Client: What chemical problem does this site pose for an antibody?

Consultant: The target is a polyketide cyclase from Intrasporangiaceae, or possibly one domain of it. The site combines a helix rich in acidic residues with small nonpolar patches, a strand bearing positive charges, and acidic loops. A binder has to accommodate them all. Every structure and binding verdict here comes from computation rather than experiment.

Client: These are the starting sequences, numbered sequentially along each chain rather than by an antibody scheme.

Target: MGRADSEKEPLMPSYTRTTKIDVDQDTAYAYLSKAENLPEYFPRITEVTRKNGSEVNTTAVIEPPGEPEQKVHGTAWFKTDDDARKVEWGSEGSNHYHGELDFDPDGDDASTLRLTLSTESDHPGIEESIDETLATISAKLTEGS

Antibody Fv: VH: EVQLVESGGGLVQPGKSLKLSCEASGFDLDDKQMHWVRQAPGRGLESVAYINWKLGKIKYADAVKGRFTVSRDNAKNLLFLQMNILKSEDTAMYYCARLPTEKSYWGQGTMVTVSS VL: DIQMTQSPSSLPASLGDRVTINCQASQDILSAINWYQQKPGKAPKLLIYYAKRLADGVPSRFSGSGSGRDSSFTISSLESEDIGSYYCQQTQFAPYTFGPGTKLEIK

Folding the sequences together gives this model.
Amino acid sequence: MGRADSEKEPLMPSYTRTTKIDVDQDTAYAYLSKAENLPEYFPRITEVTRKNGSEVNTTAVIEPPGEPEQKVHGTAWFKTDDDARKVEWGSEGSNHYHGELDFDPDGDDASTLRLTLSTESDHPGIEESIDETLATISAKLTEGS
Amino acid sequence: EVQLVESGGGLVQPGKSLKLSCEASGFDLDDKQMHWVRQAPGRGLESVAYINWKLGKIKYADAVKGRFTVSRDNAKNLLFLQMNILKSEDTAMYYCARLPTEKSYWGQGTMVTVSS
Amino acid sequence: DIQMTQSPSSLPASLGDRVTINCQASQDILSAINWYQQKPGKAPKLLIYYAKRLADGVPSRFSGSGSGRDSSFTISSLESEDIGSYYCQQTQFAPYTFGPGTKLEIK
């Protein structure tokens, strides 16, 4: 009994990791707000191209258990909010997921980056994958050209 | 081809100064993060300085803060390490390195000996 | 500066052995860890970056893992050319500190 106030979004498992990065939030946002850069720091995504509006075409590599690696093609949405410096993406396909990057300033020349990933599937190793992603982002932002 | 060549090492008395050079070729120093790393004889590797000119960021290891300073000459693609108030524990092989990428590039090192 | 510990400091082993070296950071460094091999009189050589990725040309007998504060490095079957010193390095927070090293020796 009791009153459910809303059915906004279904609860999915989510994983959040935060790290300080040695670049200001505007520099970090400028790099991460471009969907075409996703393959540089997400190991499973090999290609992202713009399709229409907020839609993107994606190519990913999967390793089904007991099978060879396979390339899969799909579509996803990719949205940015320049005022909030927020980046979001997700999929409505058979494997629903939602990702979010948030940026907070940490003085004039550094920032705090927060990555949240929500997914229907409970995959072992997802937290290690988020750690690798954040470490790769940090390295890409500080490597230089 | 990426190459890094250190020079300027030698024997110096405690309390004195020495300036090391690193000549980079095959890339522009402004485009990559650079490092000074040292290794005392028979000891492990120790970071000395991190330099990212594009971001305007320089970080020194705690052991050398206030005594060591980095600088550059972009026209000659040179990175410098000015070492002041040298101590016996600064005795080491000093490497100039381009890190951390999927490849690392190191010079041959230049030896600094601080002894009375 | 982030402190790195590394164990063991000395590792005598026989050819063909599986050897493992462990590294721990004083704070969370995600998966930002490199592993280097150093031969006497030579500059270090990168073997592994981002905890588990092999550098170009590095044999598959080398592997690594790591997340948070803890990481490890493994040689699945020791060969004579693997003699040398091994160092971990955290690469998340500058200056990028090294572990104290492990000297790998053949029995």
């Amino acid at each position: 009994m009791g009153r459910a106030d809303s059915e906004k979004e279904p609860l999915m498992p989510s994983y959040t990791r935060t790290t300080k990065i040695d670049v200001d939030q505007d520099t970090a946002y400028a790099y991460l707000s471009k969907a075409e850069n996703l393959p540089e720091y997400f190991p499973r995504i090999t290609e992202v191209t713009r399709k229409n509006g907020s839609e993107v075409n994606t190519t990913a590599v999967i390793e089904p258990p007991g099978e060879p690696e396979q390339k899969v093609h799909g579509t996803a949405w990719f949205k940015t909010d320049d005022d909030a410096r927020k980046v979001e993406w997700g999929s409505e396909g058979s494997n629903h997921y939602h990702g979010e990057l948030d940026f907070d300033p940490d003085g004039d020349d550094a920032s705090t980056l927060r990555l949240t990933l929500s997914t229907e599937s409970d995959h072992p190793g997802i937290e290690e994958s988020i750690d690798e992603t954040l470490a790769t982002i940090s390295a890409k932002l500080t490597e230089g050209s | 081809e990426v190459q890094l060549v250190e020079s300027g090492g030698g024997l110096v008395q405690p309390g004195k100064s020495l300036k090391l050079s690193c000549e980079a070729s095959g890339f522009d120093l402004d485009d990559k993060q650079m490092h000074w790393v040292r290794q005392a004889p028979g000891r492990g590797l120790e970071s000395v300085a991190y330099i990212n000119w594009k971001l305007g960021k320089i970080k020194y290891a705690d052991a050398v803060k206030g005594r060591f300073t980095v600088s550059r000459d972009n026209a000659k693609n040179l990175l410098f390490l000015q070492m002041n108030i040298l101590k016996s524990e600064d005795t080491a092989m000093y490497y100039c390195a381009r890190l951390p990428t999927e490849k690392s590039y190191w010079g041959q090192g230049t030896m600094v000996t601080v002894s009375s | 500066d982030i402190q790195m510990t590394q164990s063991p400091s000395s590792l005598p082993a026989s050819l063909g052995d599986r050897v493992t070296i462990n590294c721990q950071a004083s704070q969370d460094i995600l998966s930002a860890i490199n592993w280097y091999q150093q031969k006497p009189g030579k500059a270090p050589k990168l073997l592994i970056y981002y905890a588990k990725r092999l550098a170009d040309g590095v044999p598959s007998r080398f592997s690594g893992s790591g997340s948070g504060r803890d990481s490890s490095f493994t040689i699945s079957s020791l060969e004579s050319e693997d003699i040398g010193s091994y160092y971990c390095q955290q690469t998340q927070f500058a200056p990028y500190t090294f572990g104290p090293g492990t000297k790998l020796e053949i029995k």

What happens to binding when the binder carries light-chain Tyr50 to Asp and Arg53 to Ala?

Consultant: Predicted binding deteriorates sharply. In the parent sequence, our best design so far, Tyr50 rests against target Thr136 and Ala139, and Arg53 forms a salt bridge with target Glu132. The variant has no dependable docking arrangement. Removing a ring and a positive charge while adding an acid probably suits this acidic helix poorly, though the two effects cannot be separated.

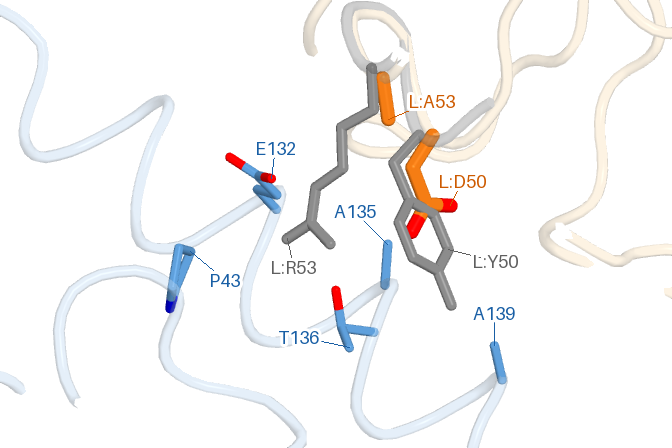
Light-chain Tyr50 to Asp and Arg53 to Ala, overlaid on the parent pose near target Glu132, Thr136 and Ala139, with old side chains gray, new ones orange and target residues blue. Each close-up shows one of several predicted models, with close polar atoms joined by dashes; a bond that most other predictions lack is treated as absent in the text.

Client: Does light-chain Ser31 to Tyr sacrifice binding strength?

Consultant: Yes, a great deal of predicted strength is sacrificed. Ser31 lies against target Asp131 and Glu132, and with tyrosine no convincing complex emerges. The ring is probably too large for a position so close to the helix.

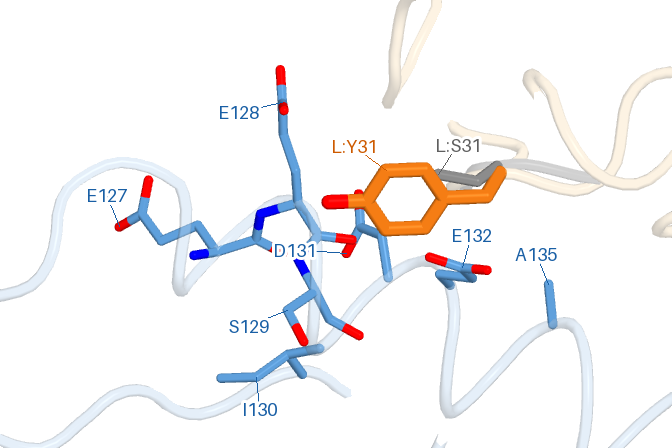
Light-chain Ser31 to Tyr, overlaid on the parent pose near target Glu128, Asp131 and Glu132.

Client: What would you expect heavy-chain Lys57 to His to do?

Consultant: Probably weaken binding severely. Lys57 forms salt bridges with target Asp22 and Asp109 and hydrogen-bonds to their backbones. Histidine is shorter and mostly uncharged, so it presumably cannot serve these acidic loops, and the variant's placement becomes uncertain.

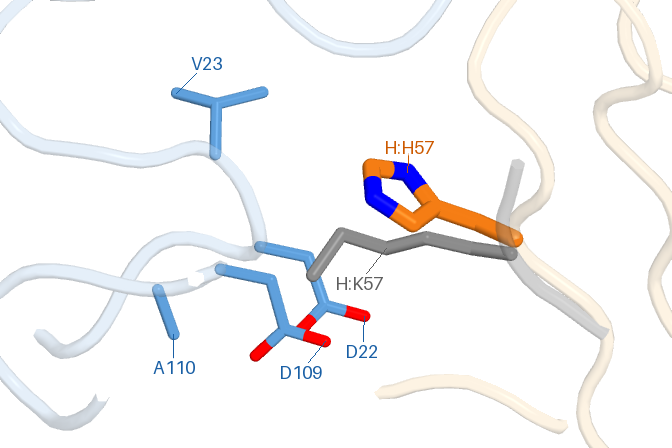
Heavy-chain Lys57 to His, overlaid on the parent pose near target Asp22 and Asp109.

Client: Rate light-chain Ser31 to Ala as a modification.

Consultant: Beneficial, by prediction, and it enters the parent sequence. Alanine touches target Asp131 and Glu132 just as serine does, so the contacts do not explain the gain. One possibility is that it keeps the snug fit without burying a hydroxyl group.

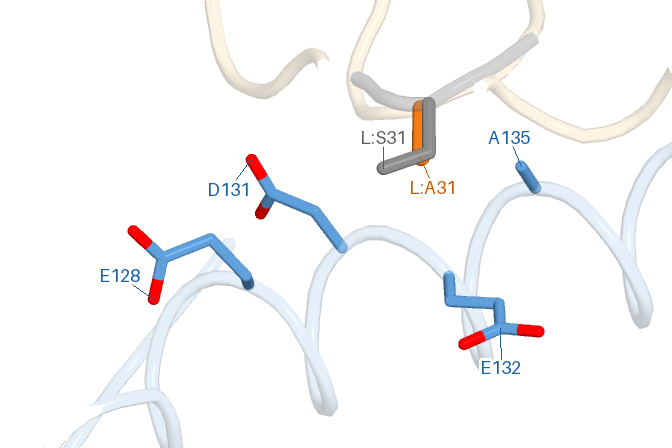
Light-chain Ser31 to Ala beside target Asp131 and Glu132.

Client: What happens if we go with heavy-chain Lys32 to His and light-chain Arg53 to Leu?

Consultant: Modelled binding gets much weaker. In the parent, Lys32 touches target Ser145, while Arg53 lies against target Pro43 and pairs with Glu132. The variant finds no reliable orientation. Both variants lacking Arg53 fare badly, which suggests its salt bridge matters, but each carries another mutation.

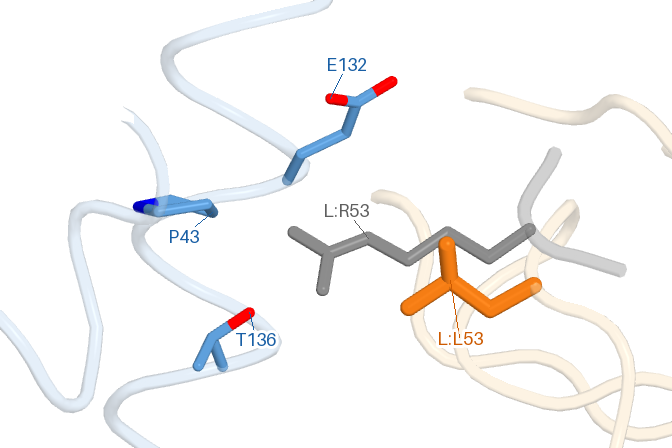
Light-chain Arg53 to Leu near target Pro43, Glu132 and Thr136.

Client: Is light-chain Ala94 to Leu predicted to improve on the parent sequence?

Consultant: Yes, an improvement, and it is carried forward. Ala94 has no lasting contact, whereas leucine reaches target Asp22 and Thr142, and its backbone hydrogen-bonds to Asp22. The larger nonpolar side chain probably fills vacant space.

The heavy chain adjusts too. Its Tyr50 and Asn52 gain hydrogen bonds to the target backbone at Thr142 and Glu143, respectively, while its Asp31 and Gln33 lose theirs at Ser145 and Thr142. Heavy-chain Leu55 trades target Val23 for Gly144.

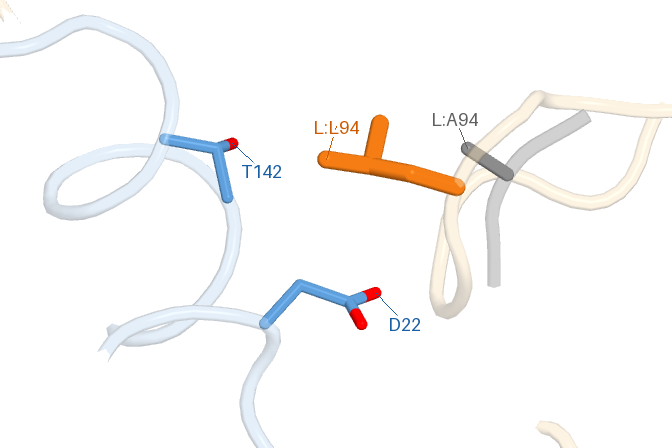
Light-chain Ala94 to Leu beside target Asp22 and Thr142.

Client: How does binding respond to light-chain Ala32 to Leu?

Consultant: It is predicted to deteriorate greatly. Ala32 only grazes target Ala135, and leucine leaves the complex without a trustworthy arrangement. A faint contact need not mean spare room, and the branched side chain probably crowds the helix.

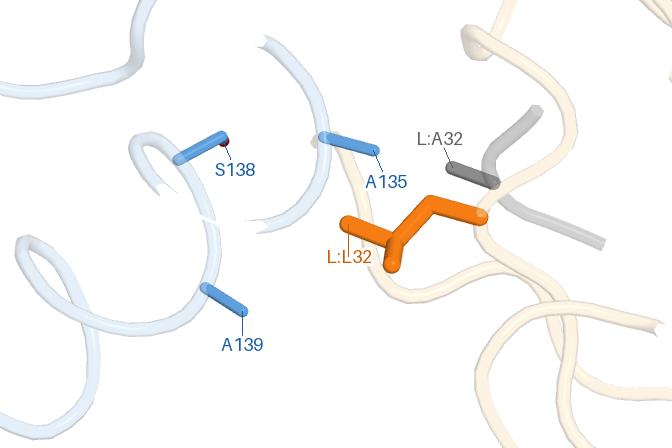
Light-chain Ala32 to Leu near target Ala135, Ser138 and Ala139.

Client: Do heavy-chain Lys32 to Tyr and light-chain Phe93 to Glu together sacrifice strength?

Consultant: Yes, the expected loss is large. Lys32 has no persistent target contact in the current parent, while Phe93 lies against target Lys20. No well-defined complex results. Losing the ring's contact is a plausible cause, but this pair alone cannot establish that.

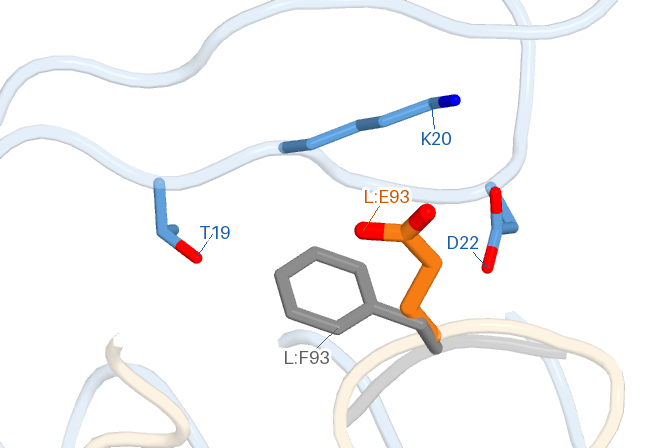
Light-chain Phe93 to Glu near target Thr19, Lys20 and Asp22.

Client: What would you expect from light-chain Leu30 to Tyr with Gln92 to Ile?

Consultant: Probably much weaker binding. Leu30 nestles against target Thr19, Asp131 and Leu134, between strand and helix. Gln92 hydrogen-bonds to target Thr19 and, through its backbone, to Ser138. The variant does not dock convincingly. Tyrosine may overfill the space, and isoleucine's side chain cannot hydrogen-bond, so either could be responsible.

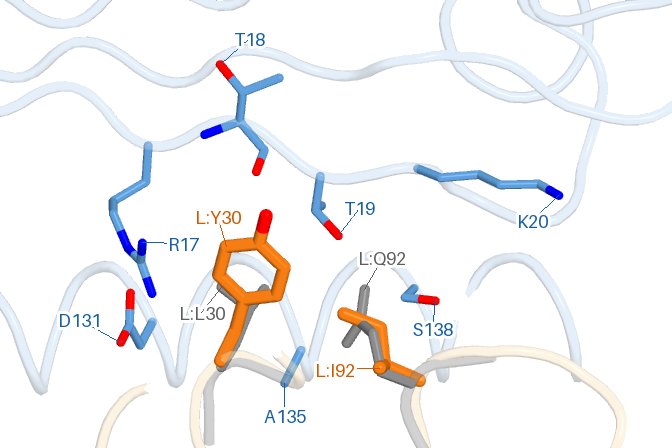
Light-chain Leu30 to Tyr and Gln92 to Ile, overlaid on the parent pose near target Thr19, Asp131 and Ser138.

Client: Rate light-chain Phe93 to Glu on its own.

Consultant: Very harmful, according to the prediction. The parent's contact with target Lys20 gives way to an uncertain pose, so this mutation is damaging even without the heavy-chain change. Glutamate might seem a natural partner for lysine, but the ring probably suits lysine's hydrocarbon stem better, and target Asp22 may repel an acid.

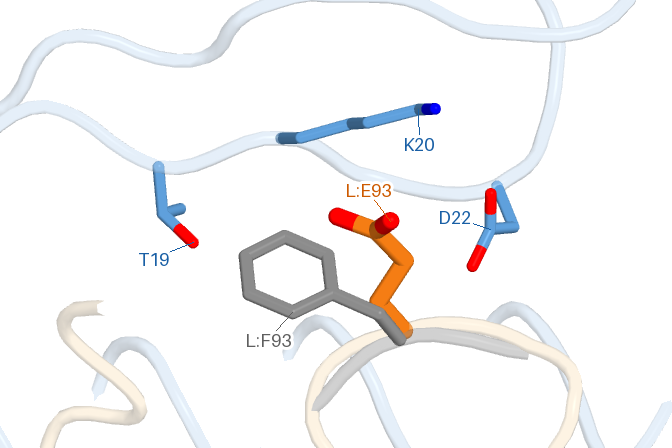
Light-chain Phe93 to Glu beside target Lys20 and Asp22.

Client: And if we go with heavy-chain Pro100 to Gly?

Consultant: Predicted binding gets weaker. Both residues merely brush target Glu143. Heavy-chain Thr101 actually gains hydrogen bonds to Glu143, and light-chain Ser67 gains one to target Asp131, so the contacts do not account for the decline. Proline may help by stiffening the CDR-H3 loop.

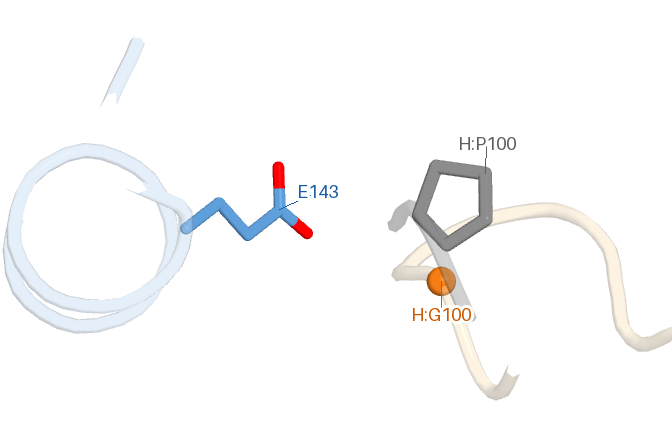
Heavy-chain Pro100 to Gly near target Glu143.

Client: Is the variant with heavy-chain Asp28 to Thr and Gln33 to Ala predicted to improve on the parent?

Consultant: Yes, it is a step forward, and both mutations are kept. Position 28 has no stable target contact either way, and position 33 touches target Glu143 both before and after. Heavy-chain His35 and light-chain Tyr96 now hydrogen-bond to Glu143, and heavy-chain Tyr50 settles against target Thr142. Heavy-chain Asn52 loses its bond to the Glu143 backbone, and Leu55 leaves target Thr142 and Gly144.

The smaller alanine may let Glu143 reach new partners, but removing an acid could also help against this acidic target. Neither mutation can take sole credit.

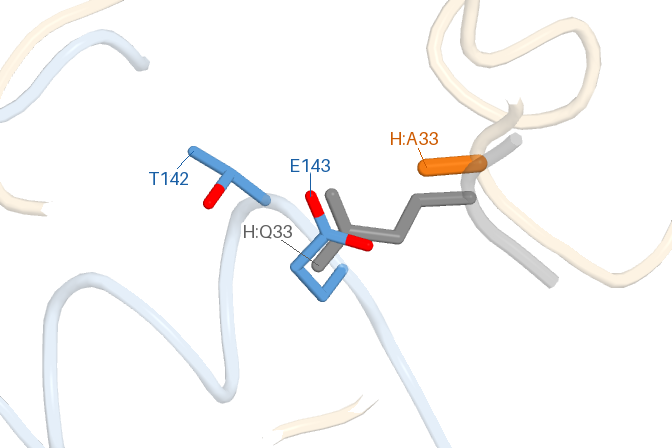
Heavy-chain Gln33 to Ala beside target Thr142 and Glu143.

Client: What happens when the binder carries heavy-chain Lys32 to Tyr and light-chain Leu30 to Gly?

Consultant: Binding probably deteriorates substantially. Tyr32 rests on target Ser145, which lysine only skims, but glycine loses Leu30's contacts with target Thr19, Asp131 and Leu134. Light-chain Ala31 also leaves target Glu132, and Gln92 loses its bond to Ser138. New contacts from heavy-chain Asp31 to target Ser145 and Thr101 to Ala139 do not appear to compensate. An emptied hydrophobic patch is a likely explanation, although Tyr32 may contribute.

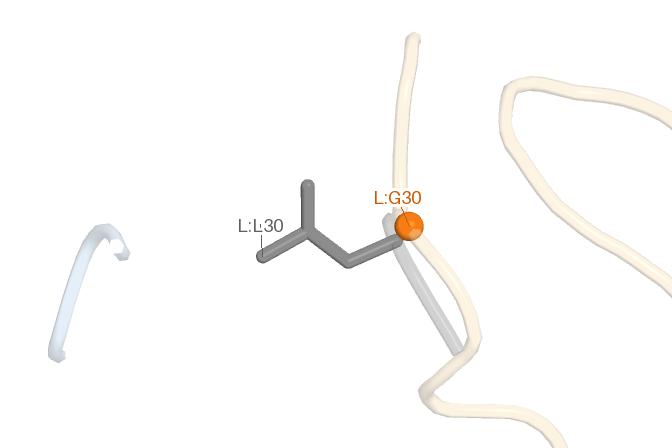
Light-chain Leu30 to Gly, with the parent binder overlaid on the new pose and no target residue close enough to draw.

Client: Does light-chain Phe93 to Glu sacrifice strength in the present parent sequence?

Consultant: Yes, predicted strength falls, though less drastically than in the earlier parent. Glutamate makes only glancing contact with target Lys20 and Asp22, with no salt bridge to replace the ring's packing. Light-chain Tyr96 gains a hydrogen bond to target Thr142, but the parent remains preferable.

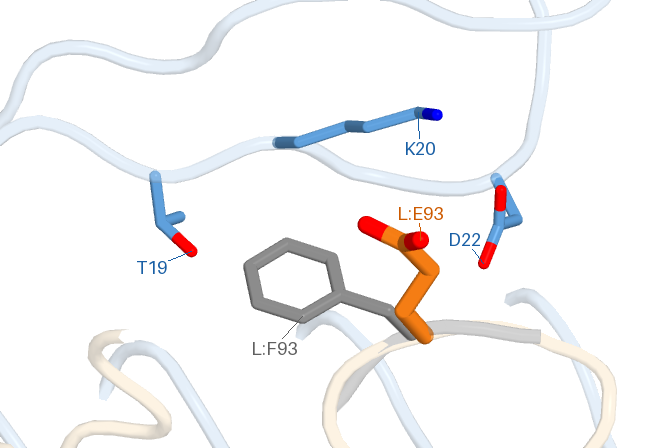
Light-chain Phe93 to Glu alongside target Thr19, Lys20 and Asp22.

Client: Which design comes out best overall?

Consultant: The one combining light-chain Ser31 to Ala and Ala94 to Leu with heavy-chain Asp28 to Thr and Gln33 to Ala. It is predicted to bind far better than the starting design, with a confidently modelled interface.

Its sequence is: VH: EVQLVESGGGLVQPGKSLKLSCEASGFTLDDKAMHWVRQAPGRGLESVAYINWKLGKIKYADAVKGRFTVSRDNAKNLLFLQMNILKSEDTAMYYCARLPTEKSYWGQGTMVTVSS VL: DIQMTQSPSSLPASLGDRVTINCQASQDILAAINWYQQKPGKAPKLLIYYAKRLADGVPSRFSGSGSGRDSSFTISSLESEDIGSYYCQQTQFLPYTFGPGTKLEIK

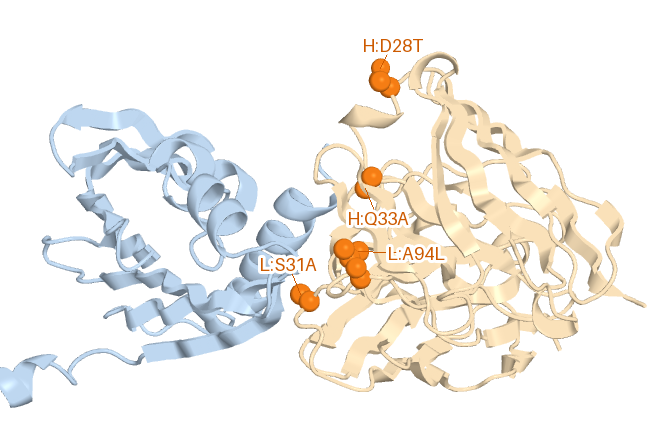
The whole final complex, with the target pale blue, the binder pale orange and side chains that differ from the start as orange spheres.

Client: So what does this target want from a binder?

Consultant: The predictions favor positive charges facing its acids: heavy-chain Lys57 and Lys59 at target Asp109, and light-chain Lys52 and Arg53 at target Glu128 and Glu132. Of these, only Lys57 is tested alone. Light-chain Asp28 supplies the opposite charge for target Arg17.

They also favor fitted packing from the light chain, with Leu30 between strand and helix, Tyr50 along the helix, Phe93 on target Lys20, and Leu94 at target Asp22 and Thr142. Hydrogen bonds complete the interface: light-chain Gln92 with target Thr19, heavy-chain Tyr50 and Asn52 with the Thr142 backbone, and heavy-chain His35 and light-chain Tyr96 with target Glu143, beside the small heavy-chain Ala33.

The modelling argues against bulk at light-chain positions 31 and 32, where alanine suits best, against glutamate at light-chain 93, and against replacing heavy-chain Lys57 with histidine or Pro100 with glycine.